Target, an acyl carrier protein from Acidobacteriota: MTPTQETIRQTLAPMALAPLPDDEEVSLFEAGVLDSFGLLEAIARLETAFGVKVPDADLVPRRFETLGKIERYFESRRSVAAG

Starting binder, a nanobody: QVQLQESGGGLVQAGGSLRLSCAASGRTFSIYGMGWFRQAPGKEREFVAAVRLSDGRTYNADSVKGRFTISRDNAKNTVSLQMNSLKPEDTAVYYCAADLSSGSLDEFNFYWGQGTQVTVSS

The predicted pose of the binder on its target:
Amino acid sequence: MTPTQETIRQTLAPMALAPLPDDEEVSLFEAGVLDSFGLLEAIARLETAFGVKVPDADLVPRRFETLGKIERYFESRRSVAAG
Amino acid sequence: QVQLQESGGGLVQAGGSLRLSCAASGRTFSIYGMGWFRQAPGKEREFVAAVRLSDGRTYNADSVKGRFTISRDNAKNTVSLQMNSLKPEDTAVYYCAADLSSGSLDEFNFYWGQGTQVTVSS
């Protein structure tokens, strides 16, 4: 498990409605882990945790529906900032 | 159409309390949850608390946990936010939001109130 994925899981655990899936490609909505309010809260906390801003244009549920998608999104944003 | 009416905002001293209320009217059968967000000047909007109307499950941001309590009033489709031990950092416009989404991944489908100002003086 990458440090980025570990941070994501630690951030989501307090708001999860069901156990976080081991499989990073499982939909968090279909697994019952998050609902709409839960996801919005999670994104705001992840912005703080990673020091990045999610633009309104990117703020759609499908972009953040799995742990893998969330990881890839925030890694891509940190790579640009670090470069 | 859904309409949201917020009330209860105002000016309070640090350590004090306020109670916000939000009443939904119109096509309320399409509402799956209701909650509160806040936005202070120069800061991003942040989630505060919410309740799922079907079963009363609550959600709370860590920053307000233990101080704010969301509840569903018996007057159907009305939620209240009891805010205790208020701090200057809680100063913000508080928005009521109604969740019209039922697990859709296509977009967030919230209906937003106009907001009510809460100001906490030191």
């Amino acid at each position: 498990m990458t440090p980025t994925q570990e941070t994501i899981r630690q951030t989501l655990a307090p708001m999860a409605l069901a156990p976080l899936p081991d499989d990073e490609e499982v939909s968090l909505f279909e697994a019952g882990v998050l609902d709409s309010f839960g996801l919005l809260e999670a994104i705001a906390r992840l912005e703080t945790a990673f020091g990045v801003k999610v633009p309104d244009a990117d703020l759609v549920p499908r972009r953040f529906e799995t742990l893998g998608k969330i990881e890839r999104y925030f890694e891509s944003r940190r790579s640009v900032a670090a470069g | 159409q859904v309409q949201l009416q917020e009330s209860g905002g105002g000016l309070v001293q640090a350590g004090g309390s306020l109670r916000l209320s939000c009443a939904a009217s119109g096509r309320t059968f399409s509402i799956y949850g209701m909650g509160w967000f806040r936005q202070a000047p120069g800061k991003e909007r942040e989630f505060v608390a919410a309740v799922r109307l079907s079963d009363g499950r609550t959600y709370n941001a860590d920053s307000v946990k233990g101080r704010f309590t969301i509840s569903r009033d018996n007057a159907k489709n009305t939620v209240s936010l009891q805010m205790n031990s208020l701090k200057p950092e809680d100063t913000a416009v508080y928005y009521c939001a109604a969740d019209l989404s039922s697990g859709s991944l296509d977009e967030f489908n919230f209906y937003w109130g106009q907001g009510t100002q809460v100001t906490v003086s030191s």

The site is a largely helical patch of the target, with greasy Phe37, Leu39 and Leu40 bordered by charged Asp35, Glu41, Arg45 and Arg62. The nanobody starts out meeting it with its CDR2 and CDR3 loops and part of its framework. Residues are numbered sequentially along each chain, not by an antibody scheme. Every structure and binding outcome here is computed, not measured.

Q: In round 1, does R52Q/R57K/L105F improve predicted binding over the starting design?

A: No, predicted binding declines, and the variant has no reliable pose. In the starting binder, Arg52 grazes the target's Leu17 and Asp35, while Arg57 rests on Leu17. Leu105 lies against the target's Phe29, Pro61, Arg62 and Glu65, with a backbone hydrogen bond to Arg62. A rigid ring may fit that spot poorly, but any of the three mutations could be responsible. We keep the starting design.

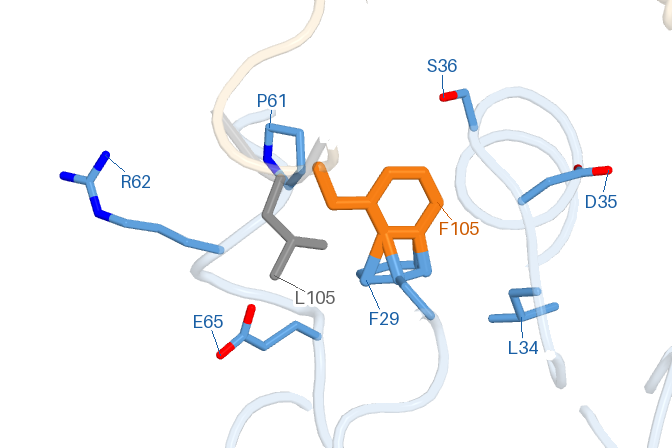
L105F near the target's Phe29, Pro61 and Arg62, with the old side chain gray, the new one orange and target residues blue. In every panel, a dashed line is a polar contact in that particular model; some don't hold up in repeat predictions, and the text doesn't count them.

Q: Would a colleague be right to expect S104R/F108R/F110L to bind more poorly than the best design so far?

A: Yes, it is predicted to be weaker, with no dependable placement on the target. The binder's Ser104 only brushes the target's Pro61, but Phe108 and Phe110 together cover its Ser36, Phe37, Leu39, Leu40, Leu59 and Pro61. Swapping those rings for a charge and a smaller side chain plausibly spoils a hydrophobic core.

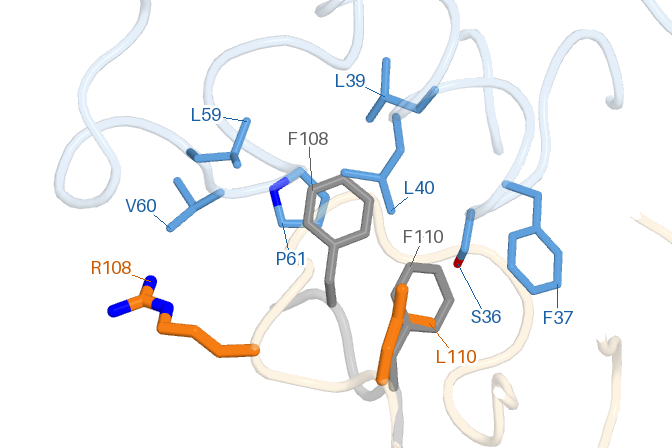
F108R/F110L laid onto the earlier pose, beside the target's Phe37, Leu39, Leu40 and Leu59.

Q: Does D99L/F110Y strengthen the binder's modelled hold on the target?

A: No, the modelled hold gets weaker and the pose becomes uncertain. The binder's Asp99 and Phe110 both lean on the target's Phe37. Leucine looks like a natural partner for that ring, but Asp99 may help shape CDR3, or tyrosine's hydroxyl may find no partner. This round cannot separate the two.

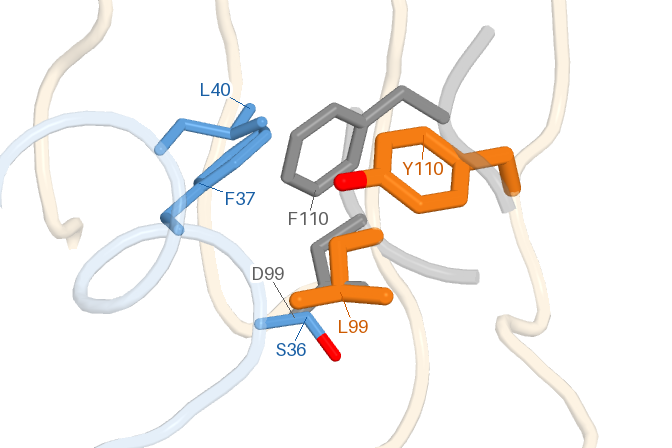
D99L/F110Y beside the target's Ser36, Phe37 and Leu40.

Q: Is the effect of R57V/F108S on predicted affinity positive, negative or null?

A: Negative, and no convincing complex emerges. The binder's Arg57 had touched the target's Leu17, and Phe108 had covered Leu39, Leu40, Leu59 and Pro61. Serine is too small and polar to replace that ring, a likely cost, though R57V may contribute too.

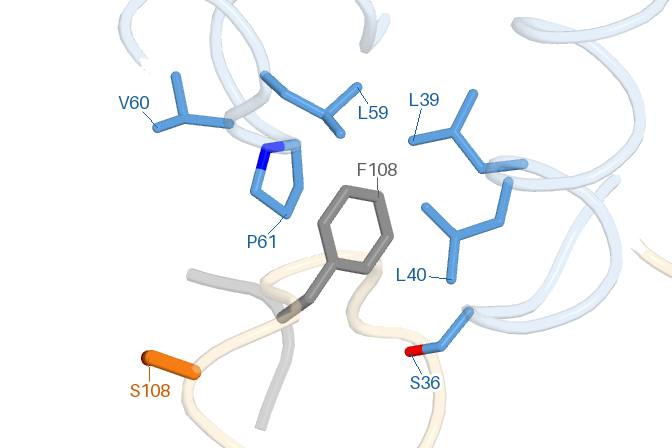
F108S laid onto the earlier pose, near the target's Leu39, Leu40, Leu59 and Pro61.

Q: Would Y59F make the binder better?

A: Probably not; it looks worse in the prediction, which cannot place it with confidence. The binder's Tyr59 lies against the target's Leu17 and Asp35 and hydrogen bonds to Asp35. Phenylalanine lacks only the hydroxyl, so that bond seems to matter. After five rounds, the starting design still stands.

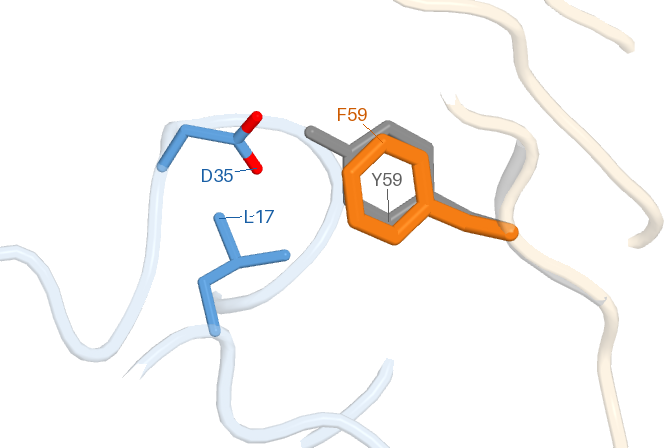
Y59F laid onto the earlier pose, beside the target's Leu17 and Asp35.

Q: Compared with the best design so far, does G103V/L105V/E107L have improved predicted binding?

A: Yes, predicted binding improves, and the pose shifts. The binder's Gly103 had no steady contact, whereas Val103 meets the target's Phe29. Val105 leaves Leu105's spot by Pro61 and Arg62 for the target's Leu39 and Leu40. Glu107 had only skimmed Pro61, while Leu107 reaches the target's Asp56 and Leu59.

Elsewhere, the binder's Tyr32 gains a hydrogen bond to the target's Asp35 and contact with its Phe37. The binder's own Phe37 loses its packing, and its Asp106 loses a salt bridge to the target's Arg62. Better coverage of greasy surface may outweigh those losses, though no single mutation can take the credit. All three are carried forward.

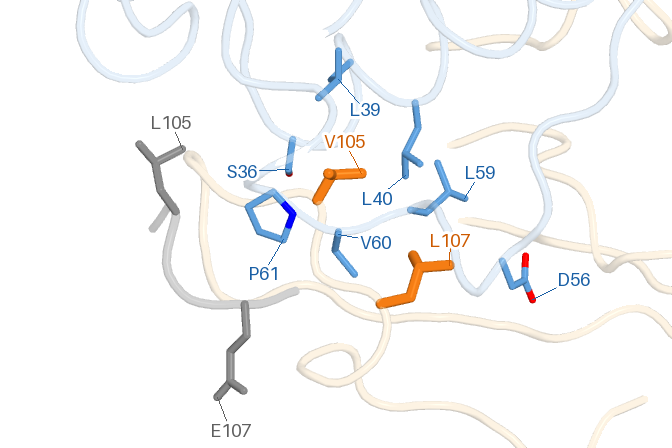
L105V/E107L with the old binder laid onto the new pose, near the target's Leu39, Leu40, Asp56 and Leu59.

Q: Is it true that R57Y/V103R/V105L is predicted to bind more poorly than the best design so far?

A: Yes, it comes out weaker, without a trustworthy pose. The binder's Arg57 now only grazes the target, but Val103 sits on the target's Phe29 and Val105 on Leu39 and Leu40. Larger side chains may crowd this arrangement, even though leucine was at home at 105 in the starting pose.

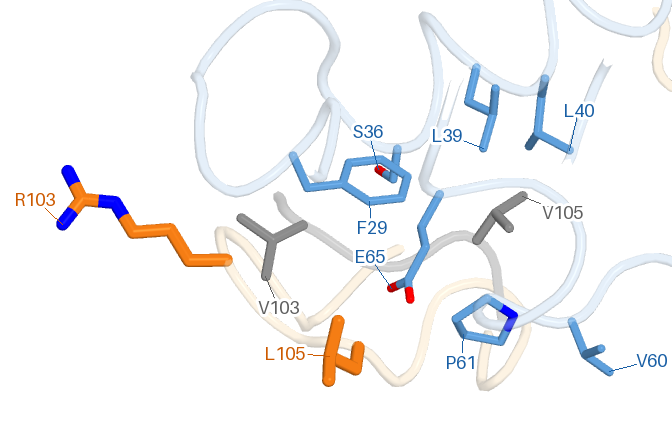
V103R/V105L laid onto the earlier pose, near the target's Phe29, Leu39 and Leu40.

Q: Does G33L strengthen the predicted grip?

A: No, the predicted grip gets far weaker, and no clear binding mode remains. The binder's Gly33, in CDR1, makes only glancing contact with the target's Phe37. A light contact need not mean spare room: leucine probably intrudes on the space that ring occupies.

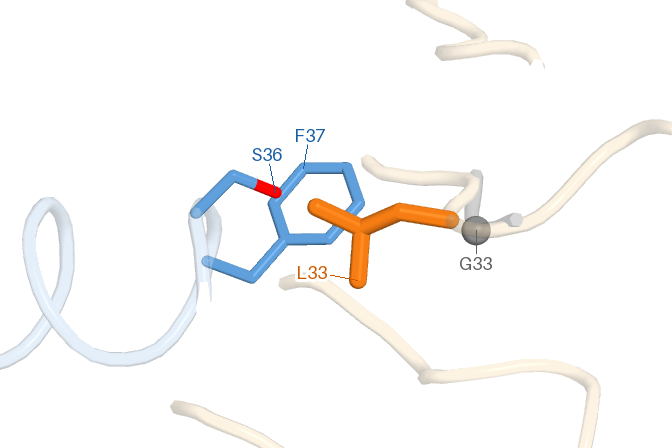
G33L laid onto the earlier pose, beside the target's Ser36 and Phe37.

Q: Is the computed effect of Y59M on affinity positive, negative or null?

A: Strongly negative, and the pose is left in doubt. In the best design so far, the binder's Tyr59 hydrogen bonds to the target's Asp35 and also lies along Phe37, Gly38 and Glu41. Flexible methionine offers neither the flat ring nor the hydroxyl, which likely explains the drop.

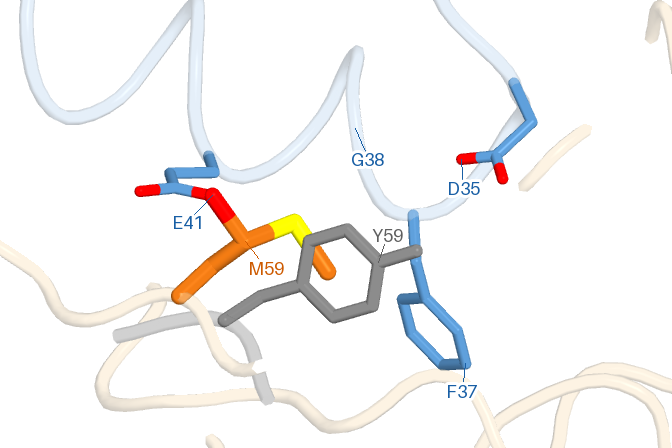
Y59M beside the target's Asp35, Phe37, Gly38 and Glu41.

Q: Would Y59W/S102Y make a better binder?

A: Probably not; it looks far worse and cannot be modelled reliably on the target. Tryptophan is bulkier than the binder's Tyr59 and holds its hydrogen bond donor elsewhere, so it may miss the target's Asp35. The binder's Ser102 had a backbone hydrogen bond with the target's Ser36, a close approach that tyrosine could disturb. Either mutation might be to blame.

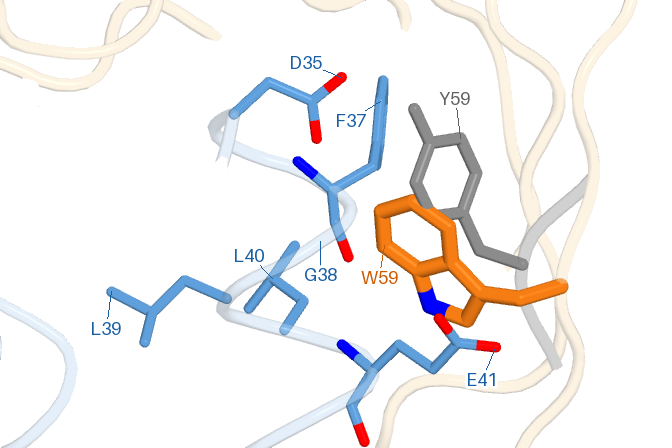
Y59W laid onto the earlier pose, near the target's Asp35, Phe37, Gly38 and Glu41.

Q: Does D106H improve predicted binding over the best design so far?

A: No, predicted binding declines. The binder's Asp106 rests on the target's Pro61, while His106 only brushes Ala57, Leu59 and Val60. The binder's Phe37 and Phe108 gain contact with the target's Leu40, but its Tyr32, Arg45 and Ser101 each lose an interaction. These mixed changes give no clear explanation. The round 6 design stays.

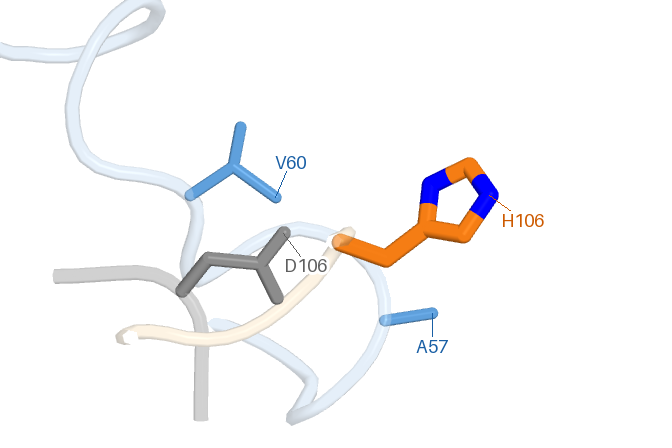
D106H with the old binder laid onto the new pose, near the target's Ala57 and Val60.

Q: Would a colleague be right to expect L107G to bind more poorly?

A: No, it is predicted to bind more strongly. The binder's Leu107 had pressed on the target's Asp56 and Leu59, whereas Gly107 hardly reaches Pro61. The binder's Phe37 regains the target's Leu40, although Tyr32 loses the target's Phe37. At the target's Asp56, a salt bridge from the binder's Arg45 gives way to a hydrogen bond from its Glu44 to the backbone.

The contacts alone do not explain the gain. Glycine's flexibility may let CDR3 settle more comfortably. L107G is carried forward.

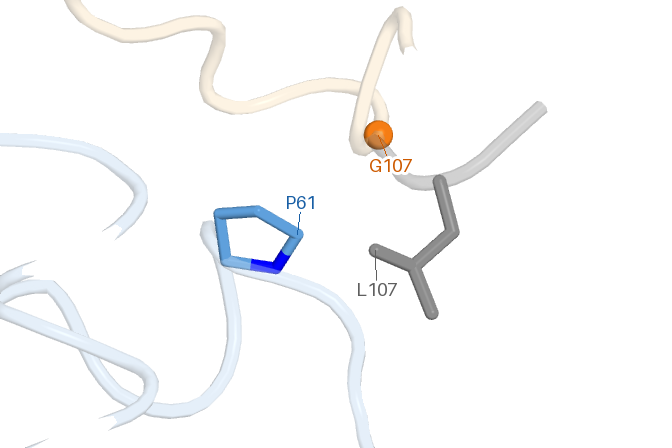
L107G with the old binder laid onto the new pose, beside the target's Pro61.

Q: Does V103R strengthen the modelled hold on the target?

A: No, modelled binding gets weaker. The binder's Arg103 still touches the target's Phe29, as Val103 did, and its Ser101 even gains a backbone hydrogen bond to the target's Ser36. No lost contact accounts for this, but a compact, greasy side chain may suit the ring better than a long, charged one.

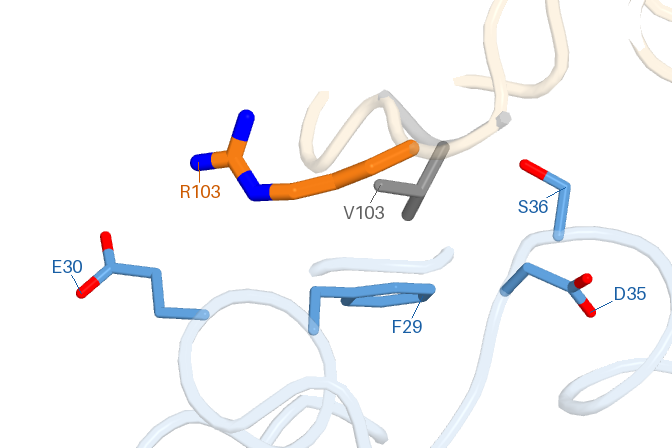
V103R near the target's Phe29, Glu30, Asp35 and Ser36.

Q: Is the effect of A50E on expected affinity positive, negative or null?

A: Negative by a large margin, with no credible pose. The binder's Ala50 sits directly against the target's Phe37. Glutamate probably brings too much bulk there, along with a charge that is costly to bury.

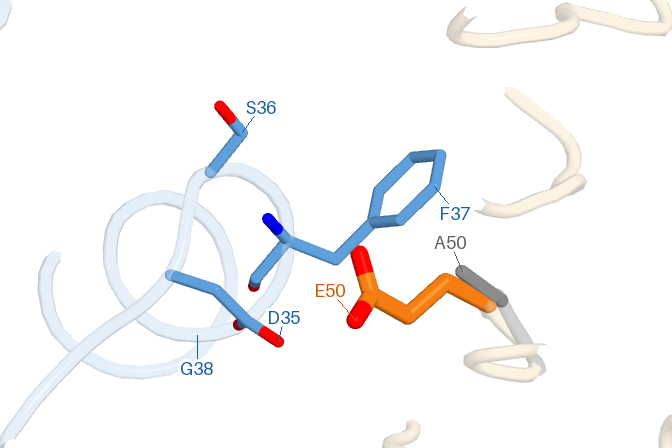
A50E laid onto the earlier pose, near the target's Asp35 and Phe37.

Q: Would Y59T make the binder better?

A: Probably not; the prediction is far worse and the placement unreliable. Threonine has a hydroxyl, but it is likely too short to reach the target's Asp35 or cover Phe37, Gly38 and Glu41 as the binder's Tyr59 does. Taken with Y59F and Y59M, this suggests the position needs both ring and hydroxyl.

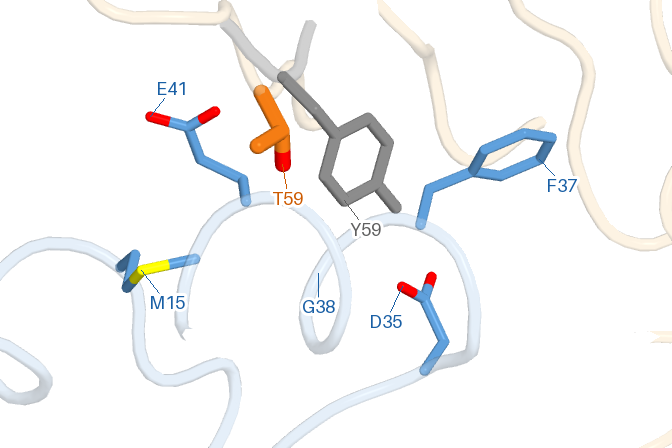
Y59T near the target's Asp35, Phe37, Gly38 and Glu41.

Q: Compared with the best design so far, does A50S/R57G have improved predicted binding?

A: Yes, predicted binding improves. The binder's Ser50, still small and neutral, keeps Ala50's contact with the target's Phe37. Gly57 merely grazes the target's Leu17, giving up Arg57's packing there, its hydrogen bond to the Met15 backbone and its salt bridge with Glu41.

Meanwhile, the binder's Arg52 settles on the target's Leu17 and hydrogen bonds to the Gly32 backbone. The binder's Glu44 leaves the like-charged Asp56 on the target for a salt bridge with Lys53. Removing Arg57 may make room for Arg52, but neither mutation is tested alone. Both are kept.

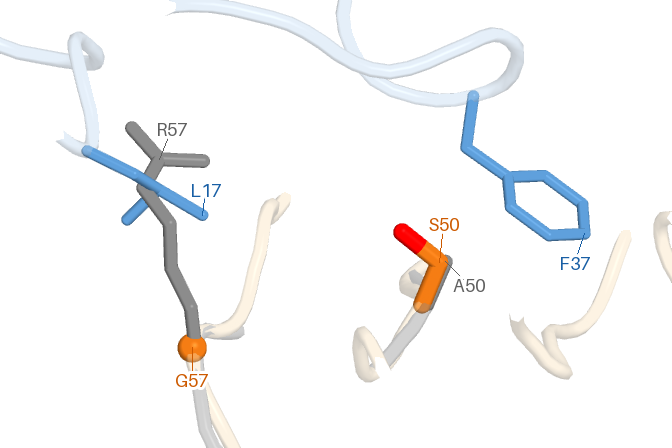
A50S/R57G with the old binder laid onto the new pose, beside the target's Leu17 and Phe37.

The best design overall carries A50S/R57G/G103V/L105V/E107G. It is predicted to bind far better than the start, with a confidently modelled interface.

Final sequence: QVQLQESGGGLVQAGGSLRLSCAASGRTFSIYGMGWFRQAPGKEREFVASVRLSDGGTYNADSVKGRFTISRDNAKNTVSLQMNSLKPEDTAVYYCAADLSSVSVDGFNFYWGQGTQVTVSS

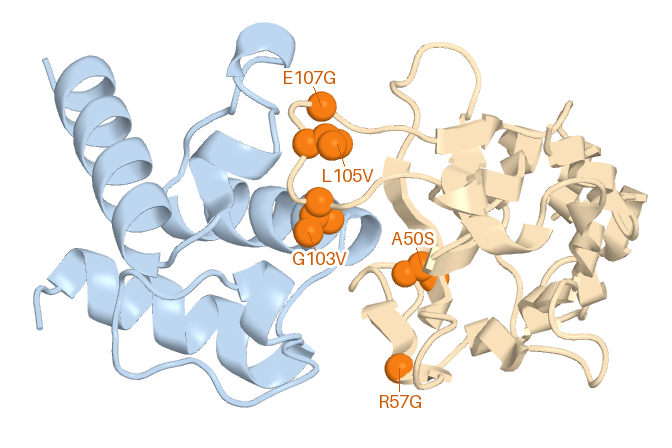
The final complex, with the target pale blue, the binder pale orange and side chains that differ from the start as orange spheres.

So what does this target want? The predictions favor a snug, largely aromatic cradle for its Phe37 and Leu40, built from the binder's Phe37, Phe47, Phe108 and Phe110. Close to the target's Phe37, they favor small residues: glycine at binder position 33, and alanine or serine at 50. They favor tyrosine at 59, with both ring and hydroxyl facing the target's Asp35, and valine over arginine at 103 against its Phe29.

Around the rim, the final model pairs the binder's Glu44, Asp62 and Asp106 with the target's Lys53, Arg45 and Arg62, respectively, and lays the binder's Arg52 on the target's Leu17. Glycine does well at binder position 107, and at 57 alongside Ser50, so more contact is not always better.

The predictions argue against replacing the binder's Tyr59, crowding the target's Phe37 with bulk or charge, and putting histidine at 106. Swapping out the binder's Phe108 or Phe110 also fares poorly, though that evidence comes only from combined mutations.